# Designing a minibinder against shikimate kinase

The target is shikimate kinase from an unclassified Candidatus Tokpelaia.

Target sequence: MTNSLKNKMISRTTVHLKSRIAERSLIFVGLMGAGKSTIGKRVAKILDMRFCDSDHEIEAVLQMTISEIFAIHGEQKFRDLEKQIIFRLLNEGPIVLAIGGGAFMHPDTRYVIRKHGLSIWLNADLDMLIERALQKNNRPLLQTENPRAVMQKLMYQRYPVYAKADLVVQNRNSNQDDVARDVIKTAHLYLNALL

Starting minibinder: DRELVIATFQAVQSLKNRVARFQDAGDLEGAYKAAKNLLNFLEEKIELLPEKYAAELRKIYAEYKPVYDQLKADGGFHDN

This is the structural model for those sequences.
Amino acid sequence: MTNSLKNKMISRTTVHLKSRIAERSLIFVGLMGAGKSTIGKRVAKILDMRFCDSDHEIEAVLQMTISEIFAIHGEQKFRDLEKQIIFRLLNEGPIVLAIGGGAFMHPDTRYVIRKHGLSIWLNADLDMLIERALQKNNRPLLQTENPRAVMQKLMYQRYPVYAKADLVVQNRNSNQDDVARDVIKTAHLYLNALL
Amino acid sequence: DRELVIATFQAVQSLKNRVARFQDAGDLEGAYKAAKNLLNFLEEKIELLPEKYAAELRKIYAEYKPVYDQLKADGGFHDN
């Protein structure tokens, strides 16, 4: 299939997907380093939807980093704030929303996400996740723990819960536009199968 | 087209996860409908894709046909 014909098919798929989405939001879930914000921004641009990252919104509202919120208020308070912020953003929808890796673990959050839109598990290979952790200059994990073992443990613990998302899409390549188009194609096929 | 094949198998996995979600919730009617959607999707794509991919879809169909039949029987549901 030529590039021009591929672009025409993608445009038709986009129009059909936008119609099927209607007023629903798209919510990216998955581990840190999976590309949720990067791919989510590209999908939002293609679909002409606004984009938000819940961690950035939490930090903006509280004028603190996530690390500061944990240190000052503790994890439980952070999770309560995280849930409240996600609920507010979804009620203000429709949006493309990237949420933190731990947020989808809470059943109340999963329920509200399903009520407002489609959740998309952006799954990345272990090697890709580790490479991105190294690129973020996160040396404490390399100095105190085996980052591969830590990531494998998180995958084992969290993947069964991420599988509760409406869609699963693999992030296998470095071309972000291809992955964004793959999300759109997969969502289109999935929603049509539900008619 | 490799992109279509990839998206098809990702949609299949997403539909399988949906069946599991309804089963885990104990929602027999939801699970029955989800299994029906999966089987119908597989039937369509088996007819469209090259044989090596269609063969893999047939394996999934064979796995989920008994699941669907059991849900239908247990719930007293009918295809209409």

Every structure and binding outcome here comes from prediction, and nothing has been measured.

## R21Q

How does R21Q change predicted affinity compared with the reference, the best design so far and at present the starting one? It probably lowers it sharply.

R21, on the binder's first helix, forms a salt bridge with target D166, packs against R114 and K164, and hydrogen bonds to the K164 backbone. Glutamine keeps the K164 contacts and adds a bond to the A163 backbone, but loses D166 and R114. Arginine's charge and reach seem to be worth its closeness to the positive R114, and it stays.

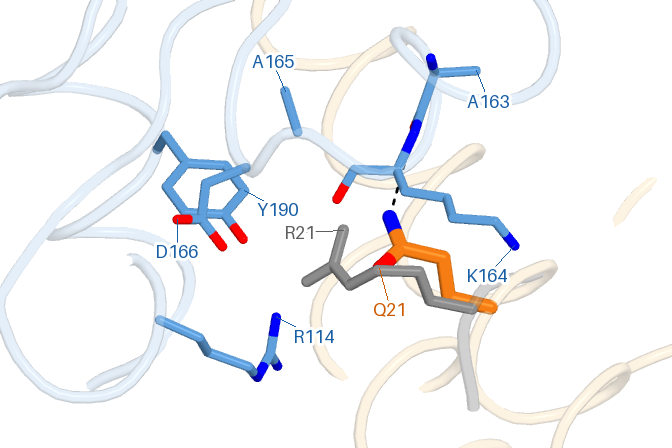
Binder R21Q near target R114, K164 and D166, with the old side chain gray, the new one orange and target residues blue. Dashes in these pictures mark polar contacts in a single prediction; the text follows the consensus of the predictions, so the two can differ.

## S14A and L15N

True or false: S14A with L15N changes predicted binding very little. False; it deteriorates badly.

Both sit on the first helix. S14 lies against target L167 and Y190 and hydrogen bonds to the backbone of V168, in a strand, while L15 packs on Y190 and A193. The mutant gives up a hydroxyl and a hydrophobic side chain together, and it cannot be placed reliably on the target. Either loss could be responsible.

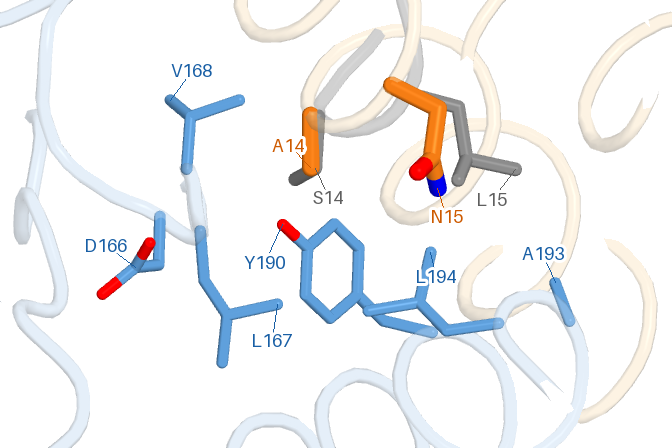
S14A and L15N laid onto the reference pose, near target L167, V168, Y190 and A193.

## A11M and N37S

What happens to binding if we go with A11M and N37S? It is predicted to get much weaker.

A11, on the first helix, grazes target T186, L189 and Y190, and N37, on the second, rests against A193 and L194. No dependable binding mode emerges for the mutant. Methionine may crowd a spot suited to alanine, though the paired change leaves that unproven.

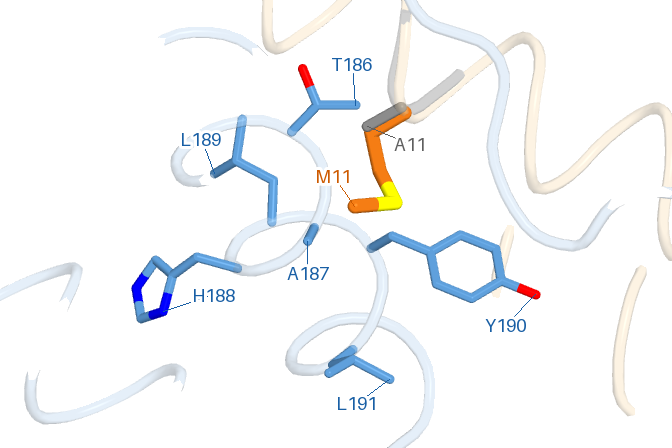
A11M laid onto the reference pose, beside target T186, L189 and Y190.

## D24F

How does D24F change predicted affinity? It probably lowers it a great deal.

D24, on the first helix, has no lasting contact with the target, and phenylalanine only brushes target K164. The contacts do not explain so large a drop, although removing a negative charge near a lysine could contribute.

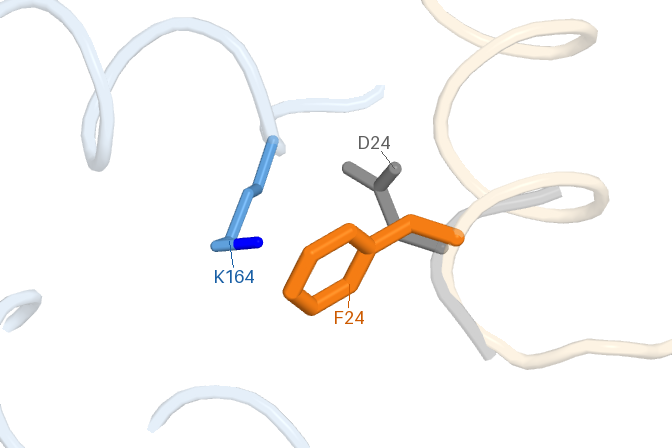
D24F beside target K164.

## Q10H and F41L

True or false: Q10H with F41L leaves predicted binding much as it was. False; it falls steeply.

Binder Q10 links two parts of the target. It packs on V169 and hydrogen bonds to the Q170 backbone in the strand, and it also bonds to D182 and T186 in the C-terminal helix. F41, on the binder's second helix, covers target L189 and A193. The mutant's position is uncertain. A rigid histidine ring may miss the polar partners, or leucine may cover too little surface.

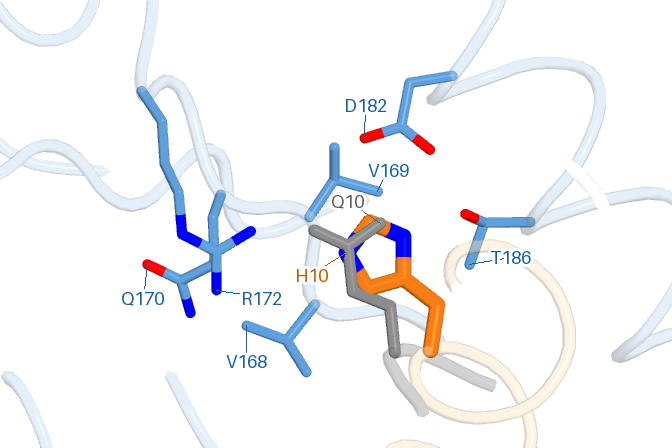
Q10H laid onto the reference pose, among target V169, Q170, D182 and T186.

## E3M and F41L

What happens if we pair E3M with F41L? Predicted binding gets far weaker.

E3, near the start of the first helix, forms salt bridges with target K6 and K185, which uncharged methionine cannot do. F41 again loses the ring that lies over target L189 and A193, and no convincing complex results. F41L is common to this mutant and the previous one, which makes it suspect without isolating its effect.

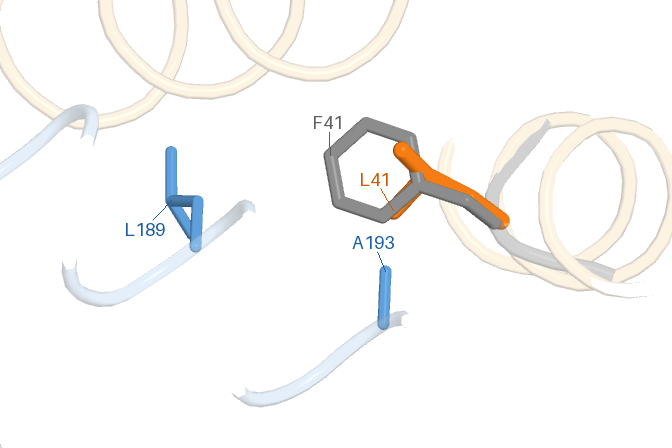
F41L laid onto the reference pose, facing target L189 and A193.

## L15N

How does L15N alone change predicted affinity? It probably reduces it severely.

Binder L15 nestles against the ring of target Y190 and the methyl group of A193. With a polar amide there, the model finds no reliable placement, suggesting that leucine's hydrophobic fit matters. This mutation is enough to account for the earlier result with S14A, so the cost of S14A itself remains unknown.

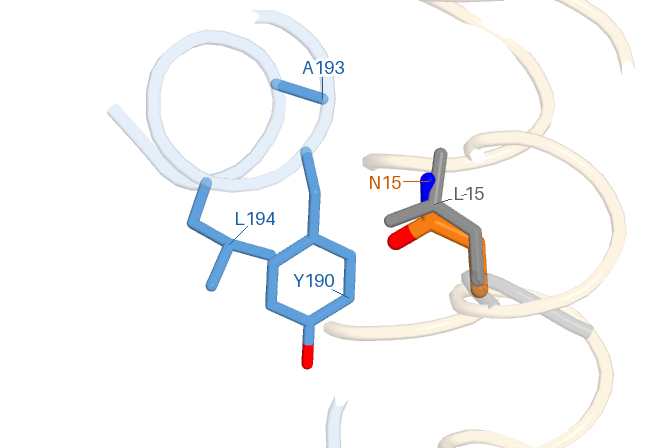
L15N laid onto the reference pose, near target Y190, A193 and L194.

## I6V and L15M

True or false: I6V with L15M makes little difference to predicted binding. False; it worsens greatly.

I6, on the first helix, only skims target R172 and D182, whereas L15 is seated on Y190 and A193. Both replacements remain hydrophobic, yet the mutant has no well-defined pose. Position 15 may need leucine's particular shape, but I6V could share the blame.

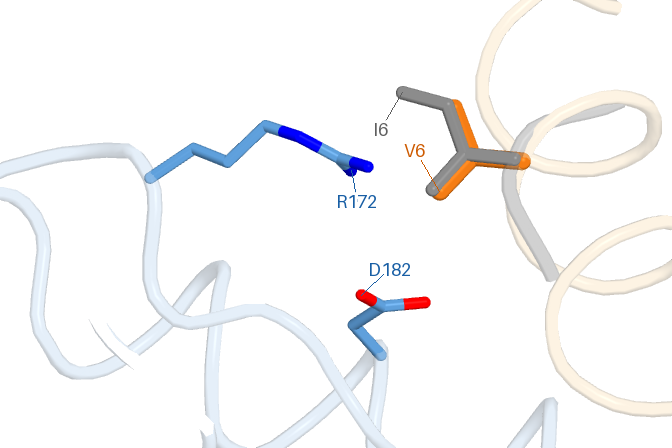
I6V laid onto the reference pose, near target R172 and D182.

## E3Q and F41A

What happens to binding with E3Q and F41A? It is expected to weaken drastically.

Glutamine keeps roughly the shape of binder E3 but lacks the charge that pairs with target K6 and K185. Alanine removes the ring that F41 presents to target L189 and A193. The resulting complex is too uncertain to separate these effects, and the starting design remains the reference.

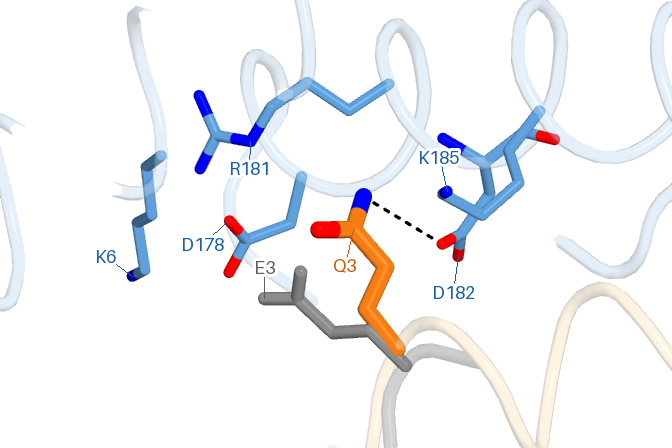
E3Q near target K6, D178, R181 and K185.

## F9G and N37A

How do F9G and N37A together change predicted affinity? They probably raise it.

Position 9, on the first helix, makes no persistent target contact as either residue. At position 37, alanine only grazes target A193 and L194, where asparagine packed against them. Elsewhere, binder Q10 gains packing on target T186, and binder R18 trades packing on target Y190 for a hydrogen bond to it.

Removing a polar amide from a hydrophobic patch may help, or the helices may settle differently, but neither mutation can be credited alone. Both are carried into the new reference.

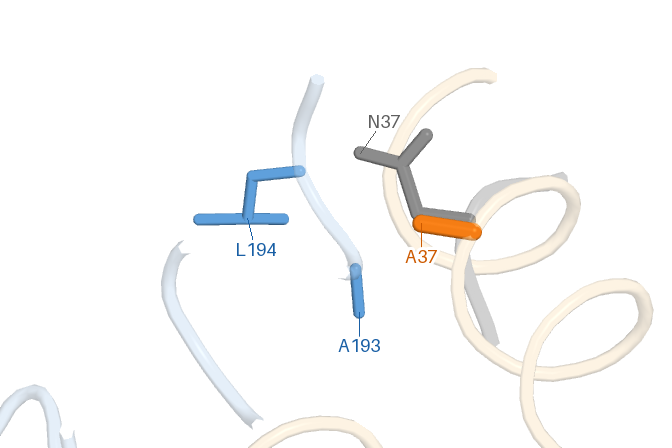
N37A opposite target A193 and L194.

## R18I

True or false: against this new reference, R18I hardly alters predicted binding. False; it drops sharply.

R18, on the first helix, hydrogen bonds to target Y190 and packs on L194. Isoleucine is shorter, branches close to the backbone and has no side-chain hydrogen bond donor, and the mutant cannot be positioned with confidence. The site appears to suit a long side chain with a polar tip.

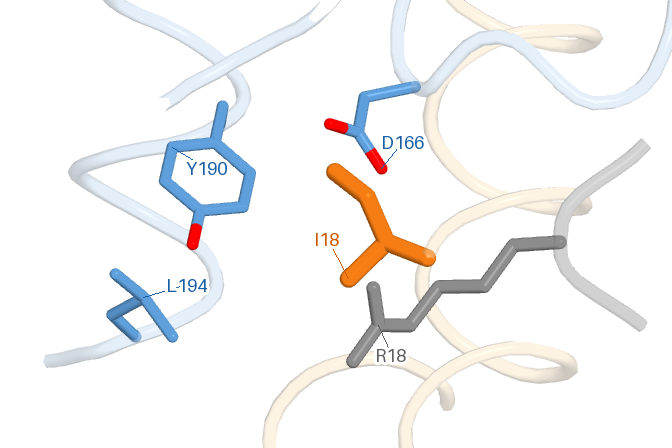
R18I near target D166, Y190 and L194.

## D1P and L4A

What happens if we go with D1P and L4A? Predicted binding gets much weaker.

D1, at the binder's N-terminus, lightly touches target M1, and L4, on the first helix, lightly touches target L189. Neither replacement keeps a regular contact. Such faint losses explain little of the decline, so an effect on the binder's own structure is possible.

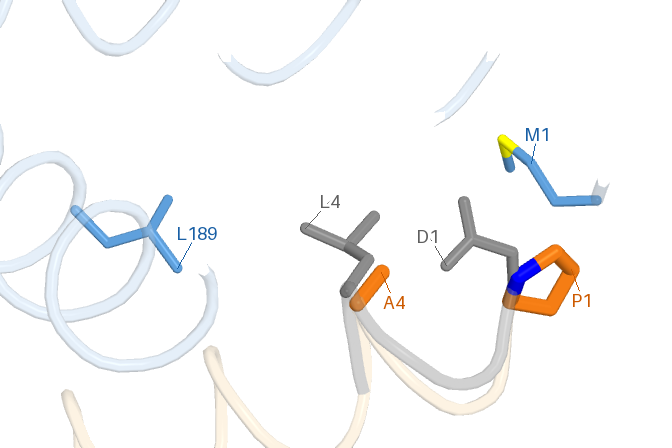
D1P and L4A with target M1 and L189.

## Q10N

How does Q10N change predicted affinity? It probably increases it.

In the reference, binder Q10 packs on target V169 and T186 and hydrogen bonds to the Q170 backbone, R172, D182 and T186. Asparagine, one methylene shorter, keeps the packing and the bonds to Q170 and T186 while letting go of R172 and D182. Binder E3 also gains a salt bridge with target R181.

The shorter amide may fit better between the target's strand and helix, even with fewer partners. Q10N joins F9G and N37A in the reference.

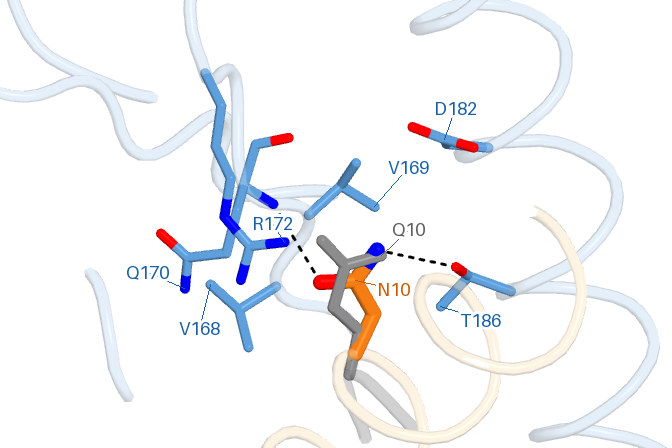
Q10N among target V169, Q170, R172, D182 and T186.

## I6W

True or false: compared with the updated reference, I6W changes predicted binding very little. True.

Binder I6 just reaches target D182, while tryptophan packs against R172. Target D182 also picks up hydrogen bonds from binder N10 and the backbone of binder A7. There seems to be room for a large ring, but the added contacts bring no clear benefit, and isoleucine stays.

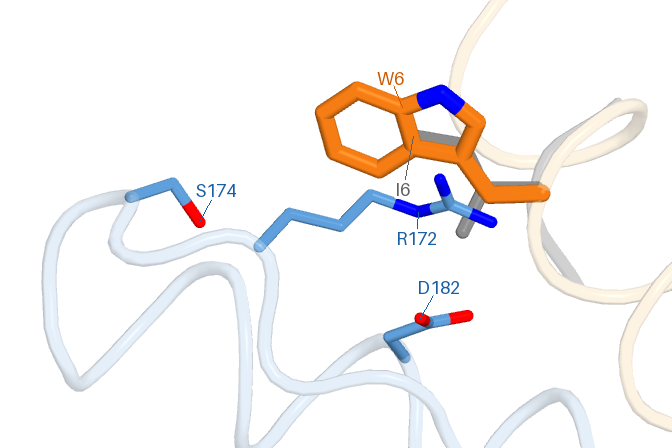
I6W near target R172, S174 and D182.

## N17S and F41W

What happens with N17S and F41W? Binding is predicted to become far weaker.

N17, on the first helix, makes glancing contact with target A163 and V168, and F41 lies on L189 and A193. The mutant yields no trustworthy pose. Tryptophan may be too bulky for this patch, although N17S could also matter. Smaller and larger replacements for F41 have both fared poorly, always alongside another mutation.

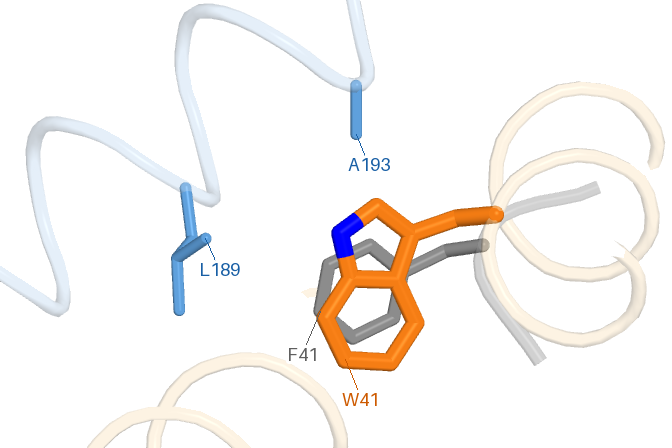
F41W facing target L189 and A193.

## L15Y

How does L15Y change predicted affinity? It probably lowers it substantially.

Tyrosine keeps binder L15's packing on target Y190 and A193, extends it to L194, and hydrogen bonds to the backbones of Y190 and L194. Meanwhile, binder R18 loses its own packing on L194. The larger ring may gain its contacts at its neighbor's expense. Together with the asparagine and methionine mutants, this suggests that leucine has the size and shape this site prefers.

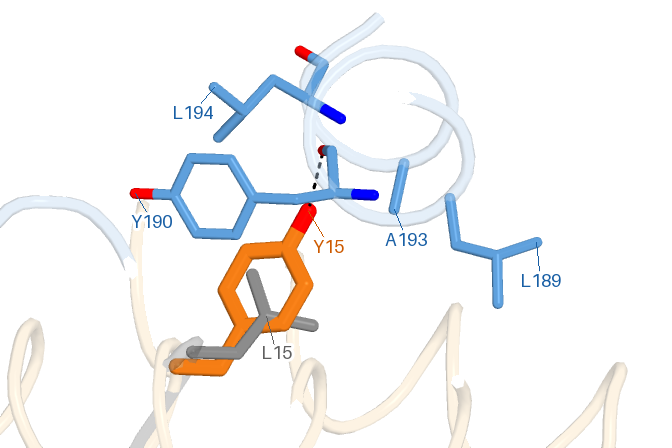
L15Y against target Y190, A193 and L194.

## R18V

True or false: R18V has little effect on predicted binding. False; it deteriorates greatly.

Valine packs on target Y190 but gives up binder R18's hydrogen bond to that residue and its contact with L194. Binder L15 now packs on L194, without rescuing the mutant. As with isoleucine, a short, branched hydrophobe seems a poor substitute for arginine's reach and polar tip.

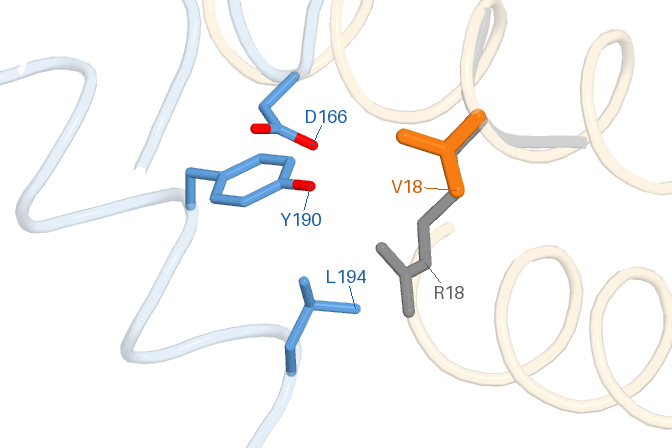
R18V near target D166, Y190 and L194.

## What does this target want from a binder?

The best design carries F9G, Q10N and N37A. It is predicted to bind far better than the starting design, with a confidently modelled interface.

Final sequence: DRELVIATGNAVQSLKNRVARFQDAGDLEGAYKAAKALLNFLEEKIELLPEKYAAELRKIYAEYKPVYDQLKADGGFHDN

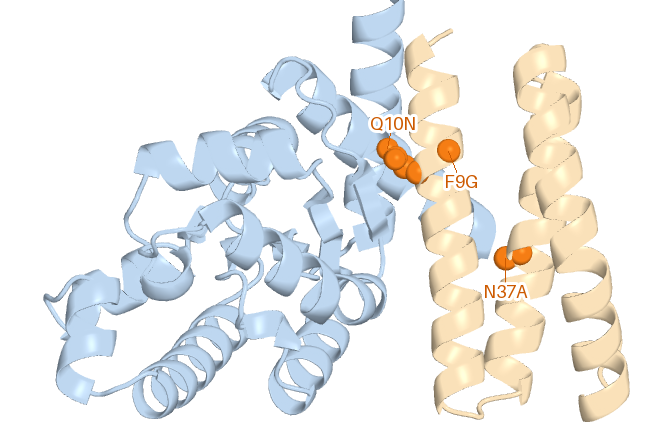
The final complex, with the target pale blue, the binder pale orange and the side chains that differ from the start shown as orange spheres.

The predictions favor a first helix that lies along both the target's L167–Q170 strand and its C-terminal helix. In the middle, binder position 10 does best with a short amide bonding to target Q170 and T186. Binder S14 bonds to the V168 backbone, while binder A7 and Q13 pack on target K185 and V168, respectively.

On the hydrophobic stretch from target L189 to L194, the predictions favor leucine at binder position 15 and arginine at 18, both supported by single mutations. Phenylalanine at 41 and alanine at 11 also look worth keeping, though their evidence comes from paired changes. Glycine at 9 and alanine at 37 are favored as a pair.

Charges hold the two ends in the model. Binder R21 pairs with target D166, and binder E3, changed only alongside F41, pairs with target R181 and K185.

The predictions argue against glutamine at binder position 21, asparagine or tyrosine at 15, and short, branched hydrophobes at 18. They also urge caution at the edges, where D24F and the combination of D1P and L4A are costly despite little target contact. Added bulk is no sure route to better predicted binding, since tryptophan at 6 and tyrosine at 15 both make new contacts without improving the design.